Tuning a nanobody against the UPF0301 protein HKN95_04390

The target, UPF0301 protein HKN95_04390 from Actinomycetota: MTDSLVGRLLMATPSLLDPNFYRTAVLMIEHDEEGSLGVVLNRPLDIPVADYLDDWETLVVEPPVVFAGGPVQQEVALAVGRGPQSEGDISALIIGDIQLIDLDLDPAAVPFEQIRVFSGYAAWGPGQLEAELEEEAWWIVECDQEDPFTADPQALWSTILKRQGGRLALFATLPDDPGLN

The starting nanobody: EVQLQASGGGLVQAGGSLRLSCAASGRTSLLGSAAWFRQAPGKEREFVTAINWQDGSTSYTDSVKGRFTISRDNAKNTVYLEMNSLKPEDTAVYYCATRFSGFRRNLLSPEGYDYWGQGTQVTVSS

Co-folded model of the target and the binder:
């Protein structure tokens, strides 16, 4: 329970009906005794990245829109990207070669090849995520290196669960309530 | 939420040196840029220098280039300003500031920064 969740995915279980997190996959980017922070990977917005960050446009993977990273501080822009990490970065590395990107950087000078941009983030206070895990609101799974850059966000939740096999794969095939969509 | 604690000011003769520190605490993992601004009596707060927390890239206002050096220590979440060859016109209250990255991109003015230290006085006597 005390191992770091940074770089892991939280998969909203079927019991998690909060509109902010229903059927979401959350990439954890911070996890310590003061709290946790993550970005929702599969909630694209109808907002092209180029409308606000046109100098970053050529690095943005399809679909080239801002994703809703979570309900907290939606004016904050976060990005994840792939590429070599420079030494001395404040907290860039998340998992493998995936790292948090500071959008104040000059995109012409960065080594990143592909990025995804998020508006806002998900946050948990001290002990809050642990309590939600005890209540079975989330499944913890490994993040594949393509997951944060998915070209098919609508299918991501089910794709990740199917990849797990066993009982989790069965939940991915259960119909949800389409009448409430 | 980020808190900034600035320190290191003081009285120095012209030609002397000072080093300012600005320690960040709170949600430091999201920090983008940090900057020093200064405000002389009767004047508006003006940009001095900035550094990017991630890659260490810097910018300086023309009047301090070659004399001032900004740096950061990410393990301590601290930004430093080394001020050399100080002149009486450098006398001011120095403020550190920082921000999370965002869709707002105005990094050379006070409006681009959300979190501010209390300021530290630098006085350069002739």
């Amino acid at each position: 329970m005390t191992d770091s969740l940074v770089g892991r995915l939280l998969m909203a279980t079927p019991s998690l009906l909060d509109p902010n997190f229903y059927r979401t996959a959350v990439l954890m980017i911070e996890h310590d005794e003061e709290g946790s922070l993550g970005v929702v990977l599969n909630r694209p917005l109808d907002i092209p990245v180029a409308d606000y960050l046109d100098d970053w446009e050529t690095l943005v993977v399809e679909p080239p829109v801002v994703f809703a990273g979570g309900p907290v501080q939606q004016e904050v822009a976060l990005a994840v990207g792939r590429g070599p990490q420079s030494e001395g970065d404040i907290s860039a590395l998340i998992i493998g070669d995936i790292q948090l990107i500071d959008l104040d950087l000059d995109p012409a000078a960065v080594p990143f090849e592909q990025i995804r941009v998020f508006s806002g983030y998900a946050a948990w206070g001290p002990g809050q995520l642990e309590a939600e895990l005890e209540e079975e609101a989330w499944w913890i799974v490994e993040c594949d290196q393509e997951d944060p850059f998915t070209a098919d966000p609508q299918a991501l939740w089910s794709t990740i669960l199917k990849r797990q096999g066993g009982r989790l794969a069965l939940f991915a095939t259960l119909p949800d309530d389409p009448g409430l969509n | 939420e980020v808190q900034l604690q600035a320190s290191g000011g003081g009285l120095v003769q012209a030609g002397g040196s000072l080093r300012l520190s600005c320690a960040a605490s709170g949600r430091t993992s999201l920090l983008g840029s940090a900057a020093w601004f200064r405000q002389a009596p009767g004047k508006e707060r003006e940009f001095v220098t900035a550094i990017n927390w991630q890659d260490g890239s810097t910018s300086y206002t023309d009047s301090v280039k070659g004399r001032f050096t900004i740096s950061r220590d990410n393990a301590k979440n601290t930004v430093y300003l080394e001020m050399n060859s100080l002149k009486p016109e450098d006398t001011a209250v120095y403020y550190c500031a920082t921000r999370f990255s965002g869709f707002r991109r105005n990094l050379l003015s006070p409006e681009g920064y959300d979190y501010w230290g209390q300021g530290t006085q630098v006085t350069v006597s002739s």

The site combined acidic target residues (E30, D55, D102 and D104) with hydrophobic ones such as L37, Y52, L53, V76 and Y121. All three of the nanobody's CDR loops touched it. Residues are numbered sequentially along each chain, without an antibody numbering scheme. Every structure and every effect on binding described here came from computation, not from experiment. Each mutant was built on the best design so far, the incumbent, and compared with it.

L30A, in CDR1, appeared in the prediction to impair binding severely. The leucine had rested against the target's L37, L78 and Y121, and the alanine mutant could not be placed on the target with confidence. A lone methyl group probably fell short of this hydrophobic patch, leaving it uncovered.

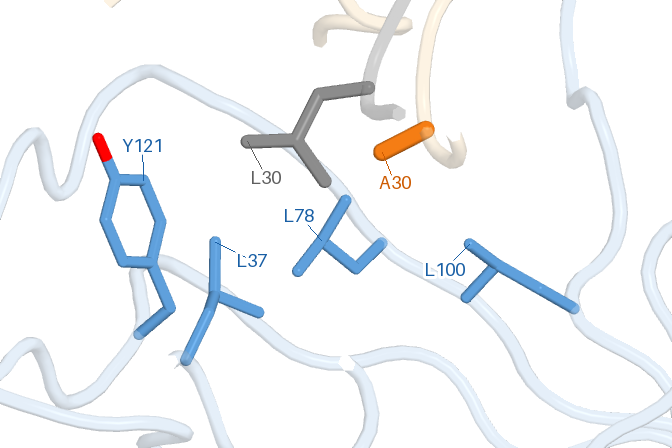
L30A beside target L37, L78, L100 and Y121, with the old side chain in gray, the new one in orange and the target's residues in blue. Each close-up shows one of several predicted models, with close polar atoms joined by dashes; the text goes by what most predictions agree on, which may be fewer bonds.

Relative to the incumbent, the CDR3 double mutant S101E and G102S was predicted to bind far worse. S101 had paired its backbone with that of target A77 and hydrogen bonded to target D102 and the L103 backbone, while G102 had only grazed target E75 and A77. No reliable complex emerged. Glutamate may have been repelled by the nearby aspartates, or serine may have crowded the glycine's place, but the two effects could not be separated.

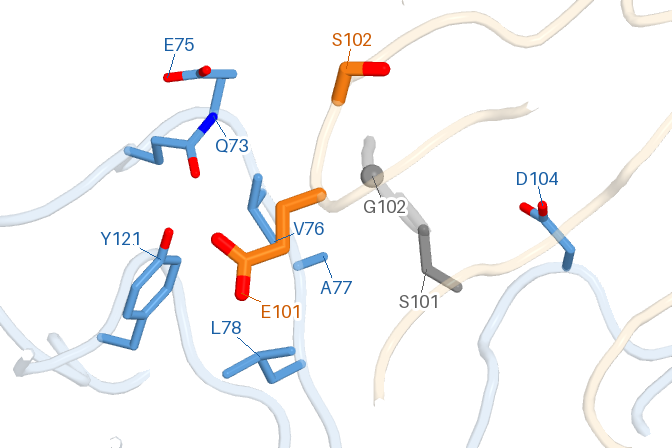
S101E and G102S, laid onto the earlier design's pose, near target E75, V76, A77 and D104.

Upon Q54N, in CDR2, the complex was predicted to form more readily. Glutamine had lain against target D89, D102 and L105 and hydrogen bonded to the backbone of L100 and D102. Asparagine, one methylene shorter, lay against I90 and D102 and hydrogen bonded to D102. Meanwhile the binder's S101 gave up its bonds to target D102 and L103 and settled against L103 instead. The shorter amide may have fitted more comfortably, although the contacts alone did not explain the gain. Q54N was carried forward.

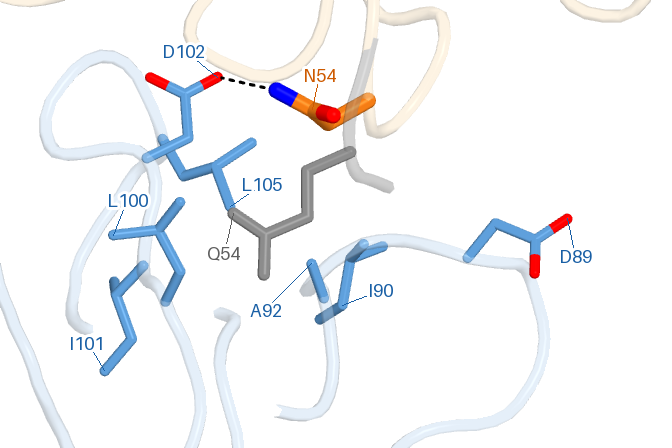
Q54N among target D89, I90, L100, D102 and L105.

Bearing the S101G substitution, the binder was expected to bind much less strongly. In the incumbent, this CDR3 serine had hydrogen bonded to the backbone of target A77, partly through its own backbone, and leaned on L103. Glycine merely brushed V76 and A77. Even the backbone pairing was lost, suggesting that the serine helped hold the loop in register with the target's strand, a job for which flexible glycine is poorly suited.

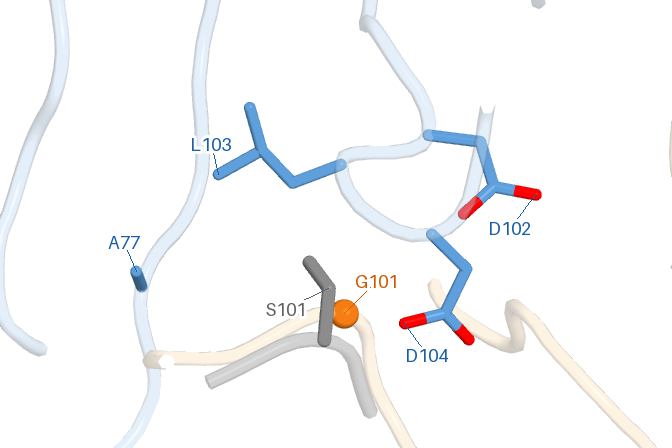
S101G near target A77, D102, L103 and D104.

F103Y, also in CDR3, appeared to weaken predicted binding greatly. The phenylalanine had nestled among target Y52, L53, V66, E75, V76, A77, V117 and S119, whereas the tyrosine mutant had no dependable docked position. Tyrosine adds only a hydroxyl, so this largely hydrophobic pocket seemingly lacked either the room or a polar partner for it.

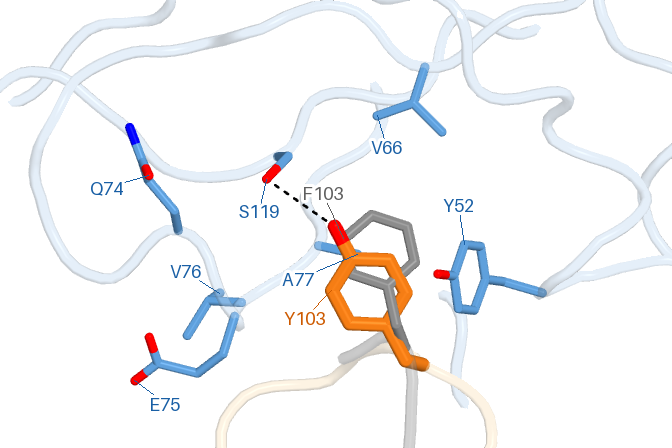
F103Y among target Y52, V66, E75, V76, A77 and S119.

Relative to the incumbent, the mutant combining D55N in CDR2 with L107P in CDR3 was computed to bind much more weakly. The binder's D55 had contacted target L105, and its L107 had lightly touched target D104. The new binding mode was too uncertain to read. Proline restricts the backbone and could have distorted CDR3, but the lost charge at position 55 could also have contributed.

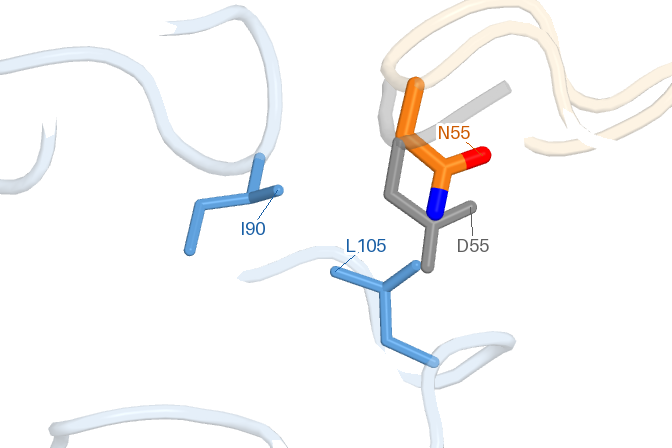
D55N beside target I90 and L105.

Upon N54L together with F103R, the modelled complex formed far less readily. N54 had touched target I90 and hydrogen bonded to D102, and F103 had filled the pocket lined by Y52, L53 and V66. No trustworthy arrangement was found for the mutant. Leucine's side chain cannot hydrogen bond, and arginine is costly to bury among nonpolar groups, so either mutation might have been responsible.

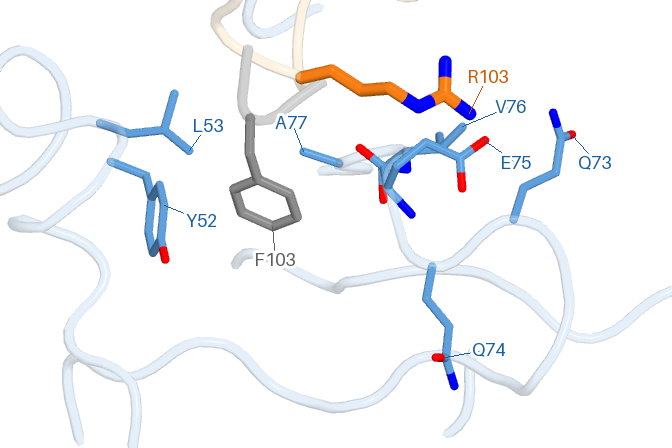
F103R, laid onto the earlier design's pose, near target Y52, L53, E75, V76 and A77.

Bearing R27H and D55N, the binder was predicted to hold the target far less strongly. R27, in CDR1, had formed a salt bridge with target E30 and lain along L37, while the binder's D55 had touched target L105. The mutant did not dock convincingly. Histidine is shorter than arginine and mostly neutral, so it would struggle to keep that bridge. However, D55N had now featured in two unfavorable pairs without being tested alone, and it remained a possible cause.

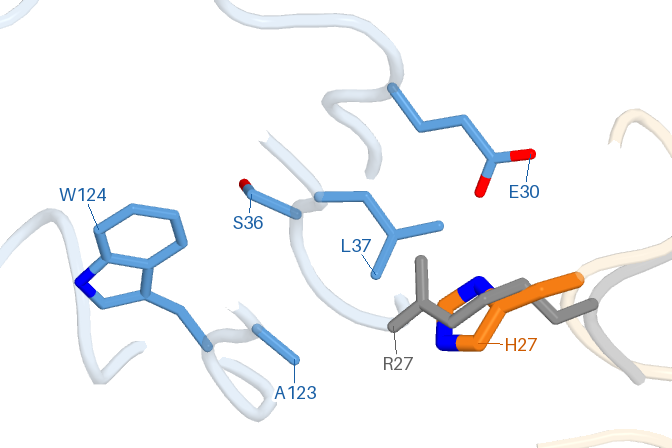
R27H near target E30, L37, A123 and W124.

F103V appeared to impair computed binding drastically. The phenylalanine ring had reached from target Y52 and L53 across to V117 and S119, and with valine no credible complex was obtained. Valine is hydrophobic but small and branched, and it probably left much of the pocket empty. Taken with F103Y, this suggested that the pocket demanded both a nonpolar side chain and a close match in shape.

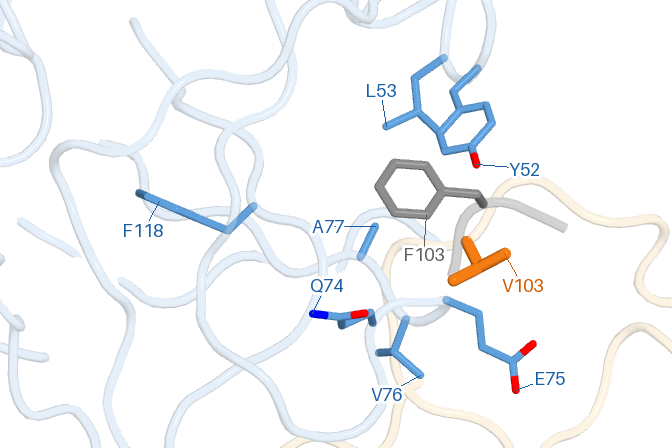
F103V near target Y52, L53, V76, A77 and F118.

Relative to the incumbent, the CDR3 mutant F100H was predicted to bind worse. Phenylalanine had packed against target V76 and Y121, and histidine kept only the contact with V76. The smaller, more polar ring presumably covered this surface less well. The penalty was milder than those at position 103, and the binder kept a recognizable pose.

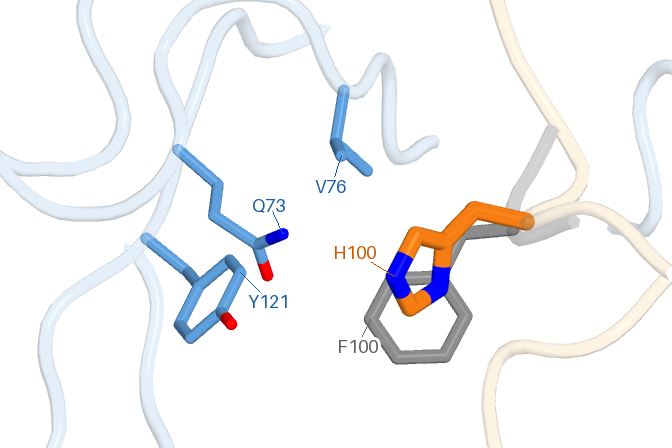
F100H beside target Q73, V76 and Y121.

Upon R105I, in CDR3, the complex was computed to form much less readily. Arginine had lain against target L53 and made a salt bridge with the target's D55. The isoleucine mutant could not be positioned reliably. Isoleucine offered hydrophobic surface but neither the reach nor the charge to meet the aspartate, which may explain the loss.

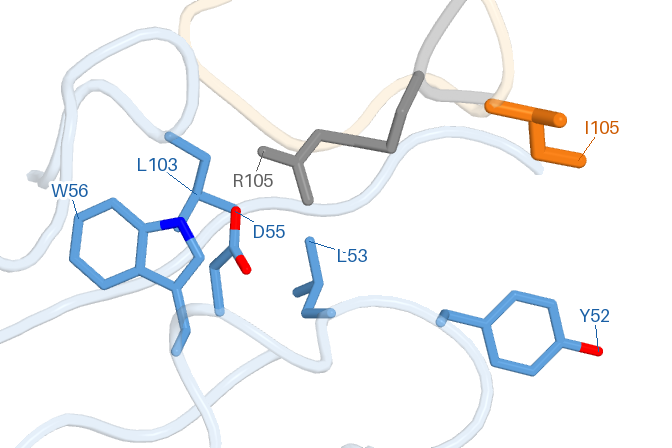
R105I near target Y52, L53, D55 and W56.

Bearing R105N, the binder was likewise expected to bind far less strongly. No well-defined interface replaced the arginine's contacts with target L53 and D55. Asparagine can donate hydrogen bonds, but it is short and uncharged. Since neither a nonpolar nor a neutral polar residue had served, the position seemed to need arginine's length, its positive charge, or both.

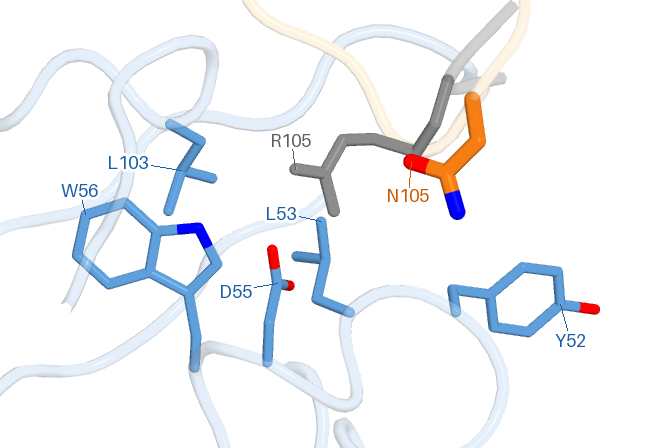
R105N near target Y52, L53, D55 and W56.

G32S, in CDR1, appeared to improve predicted binding. Glycine had scarcely reached target D102 and D104, whereas serine hydrogen bonded to both and sat snugly against D104. The binder's neighboring S33 lost its backbone hydrogen bond to D104, but the exchange was favorable overall. A small hydroxyl side chain probably suited this spot because it could donate to a carboxylate without needing much space. G32S joined Q54N in the incumbent.

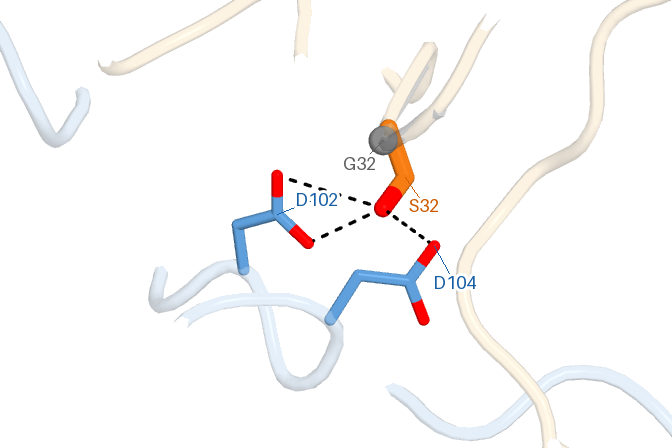
G32S beside target D102 and D104.

Relative to the incumbent, the S32A and L107I mutant was expected to bind far worse. S32 had hydrogen bonded to target D102 and D104, and L107 now packed against D104 too. The mutant's placement was uncertain. Losing the hydroxyl at position 32 would fit the earlier preference for serine over glycine, but isoleucine's different branching might also have disturbed CDR3.

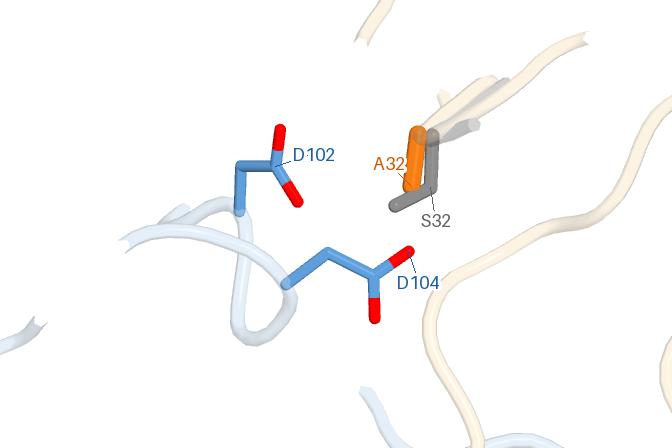
S32A beside target D102 and D104.

Upon S33T in CDR1 and D114S in CDR3, the complex was predicted to form more readily. Threonine kept the hydrogen bond that serine had made to target D104, and position 114 had no lasting contact with the target before or after. The contacts therefore did not explain the gain. Threonine's methyl may have steadied the loop, or removing a negative charge may have eased the approach to an acidic site. Neither could be credited alone, and both were carried forward.

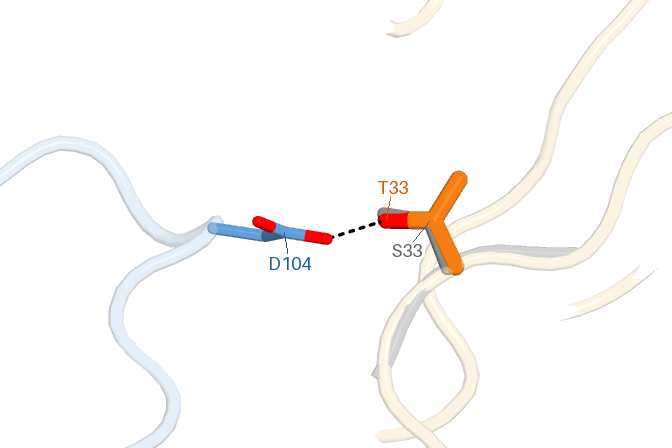
S33T beside target D104.

Bearing N52R in CDR2 and F100H in CDR3, the binder was expected to bind much less strongly. N52 had hydrogen bonded to target D102, whereas arginine bonded to the D104 backbone and made no salt bridge. H100 kept the contact with target V76 but lost that with Q73. The binder's S101 traded a bond to the target's A77 backbone for one to D102, and L107 came away from target D104. F100H alone had cost less in an earlier incumbent, hinting that the bulky arginine added to the harm.

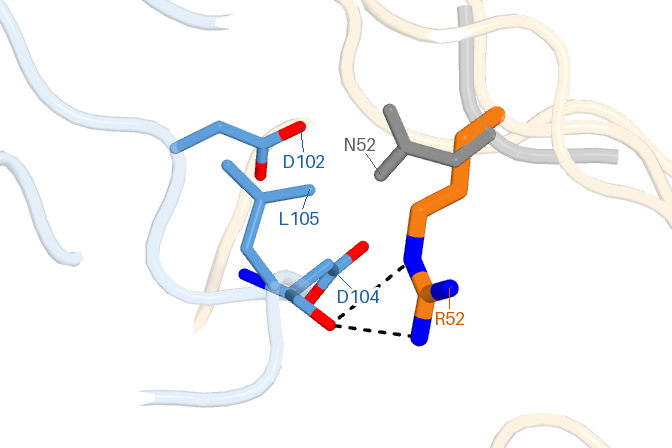
N52R near target D102, D104 and L105.

The best design overall carried G32S, S33T, Q54N and D114S. It was predicted to bind far better than the starting nanobody, with a confidently modelled interface.

Its sequence: EVQLQASGGGLVQAGGSLRLSCAASGRTSLLSTAAWFRQAPGKEREFVTAINWNDGSTSYTDSVKGRFTISRDNAKNTVYLEMNSLKPEDTAVYYCATRFSGFRRNLLSPEGYSYWGQGTQVTVSS

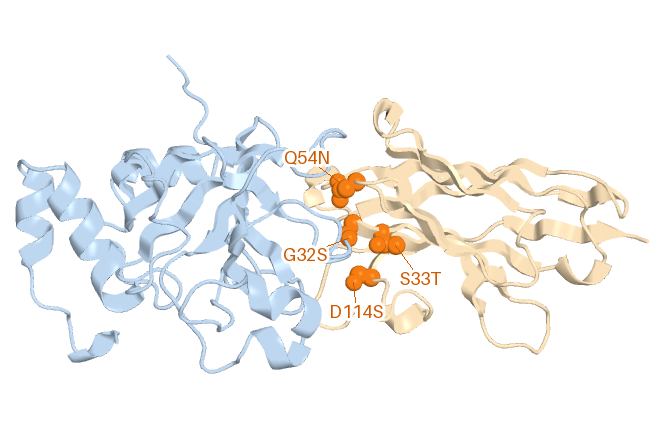
The whole final complex, with the target in pale blue, the binder in pale orange and the side chains that differ from the start as orange spheres.

For this target, the predictions favored a binder anchored by nonpolar side chains: phenylalanine at 103 in the pocket of target Y52, L53 and V66, leucine at 30 against L37 and Y121, and, less critically, phenylalanine at 100 over V76. They favored serine at 101, pairing with the target's A77 backbone, and arginine at 105, reaching the target's D55. The binder's R27 and R99 also kept salt bridges, to target E30 and D104, though neither was tested alone.

Around target D102 and D104, the predictions favored compact hydrogen-bond donors, with serine at 32 and asparagine at 54 supported by single mutations. The final design also placed T33 and N52 there, and its T33 earned support only jointly with S114. The changes to avoid were shrinking the hydrophobic anchors or making them more polar, putting glycine at 101, and replacing R105 with a shorter, uncharged residue. Nor did an acidic patch guarantee a welcome for positive charge, since the mutant with arginine at 52 gained no salt bridge and was predicted to bind far worse.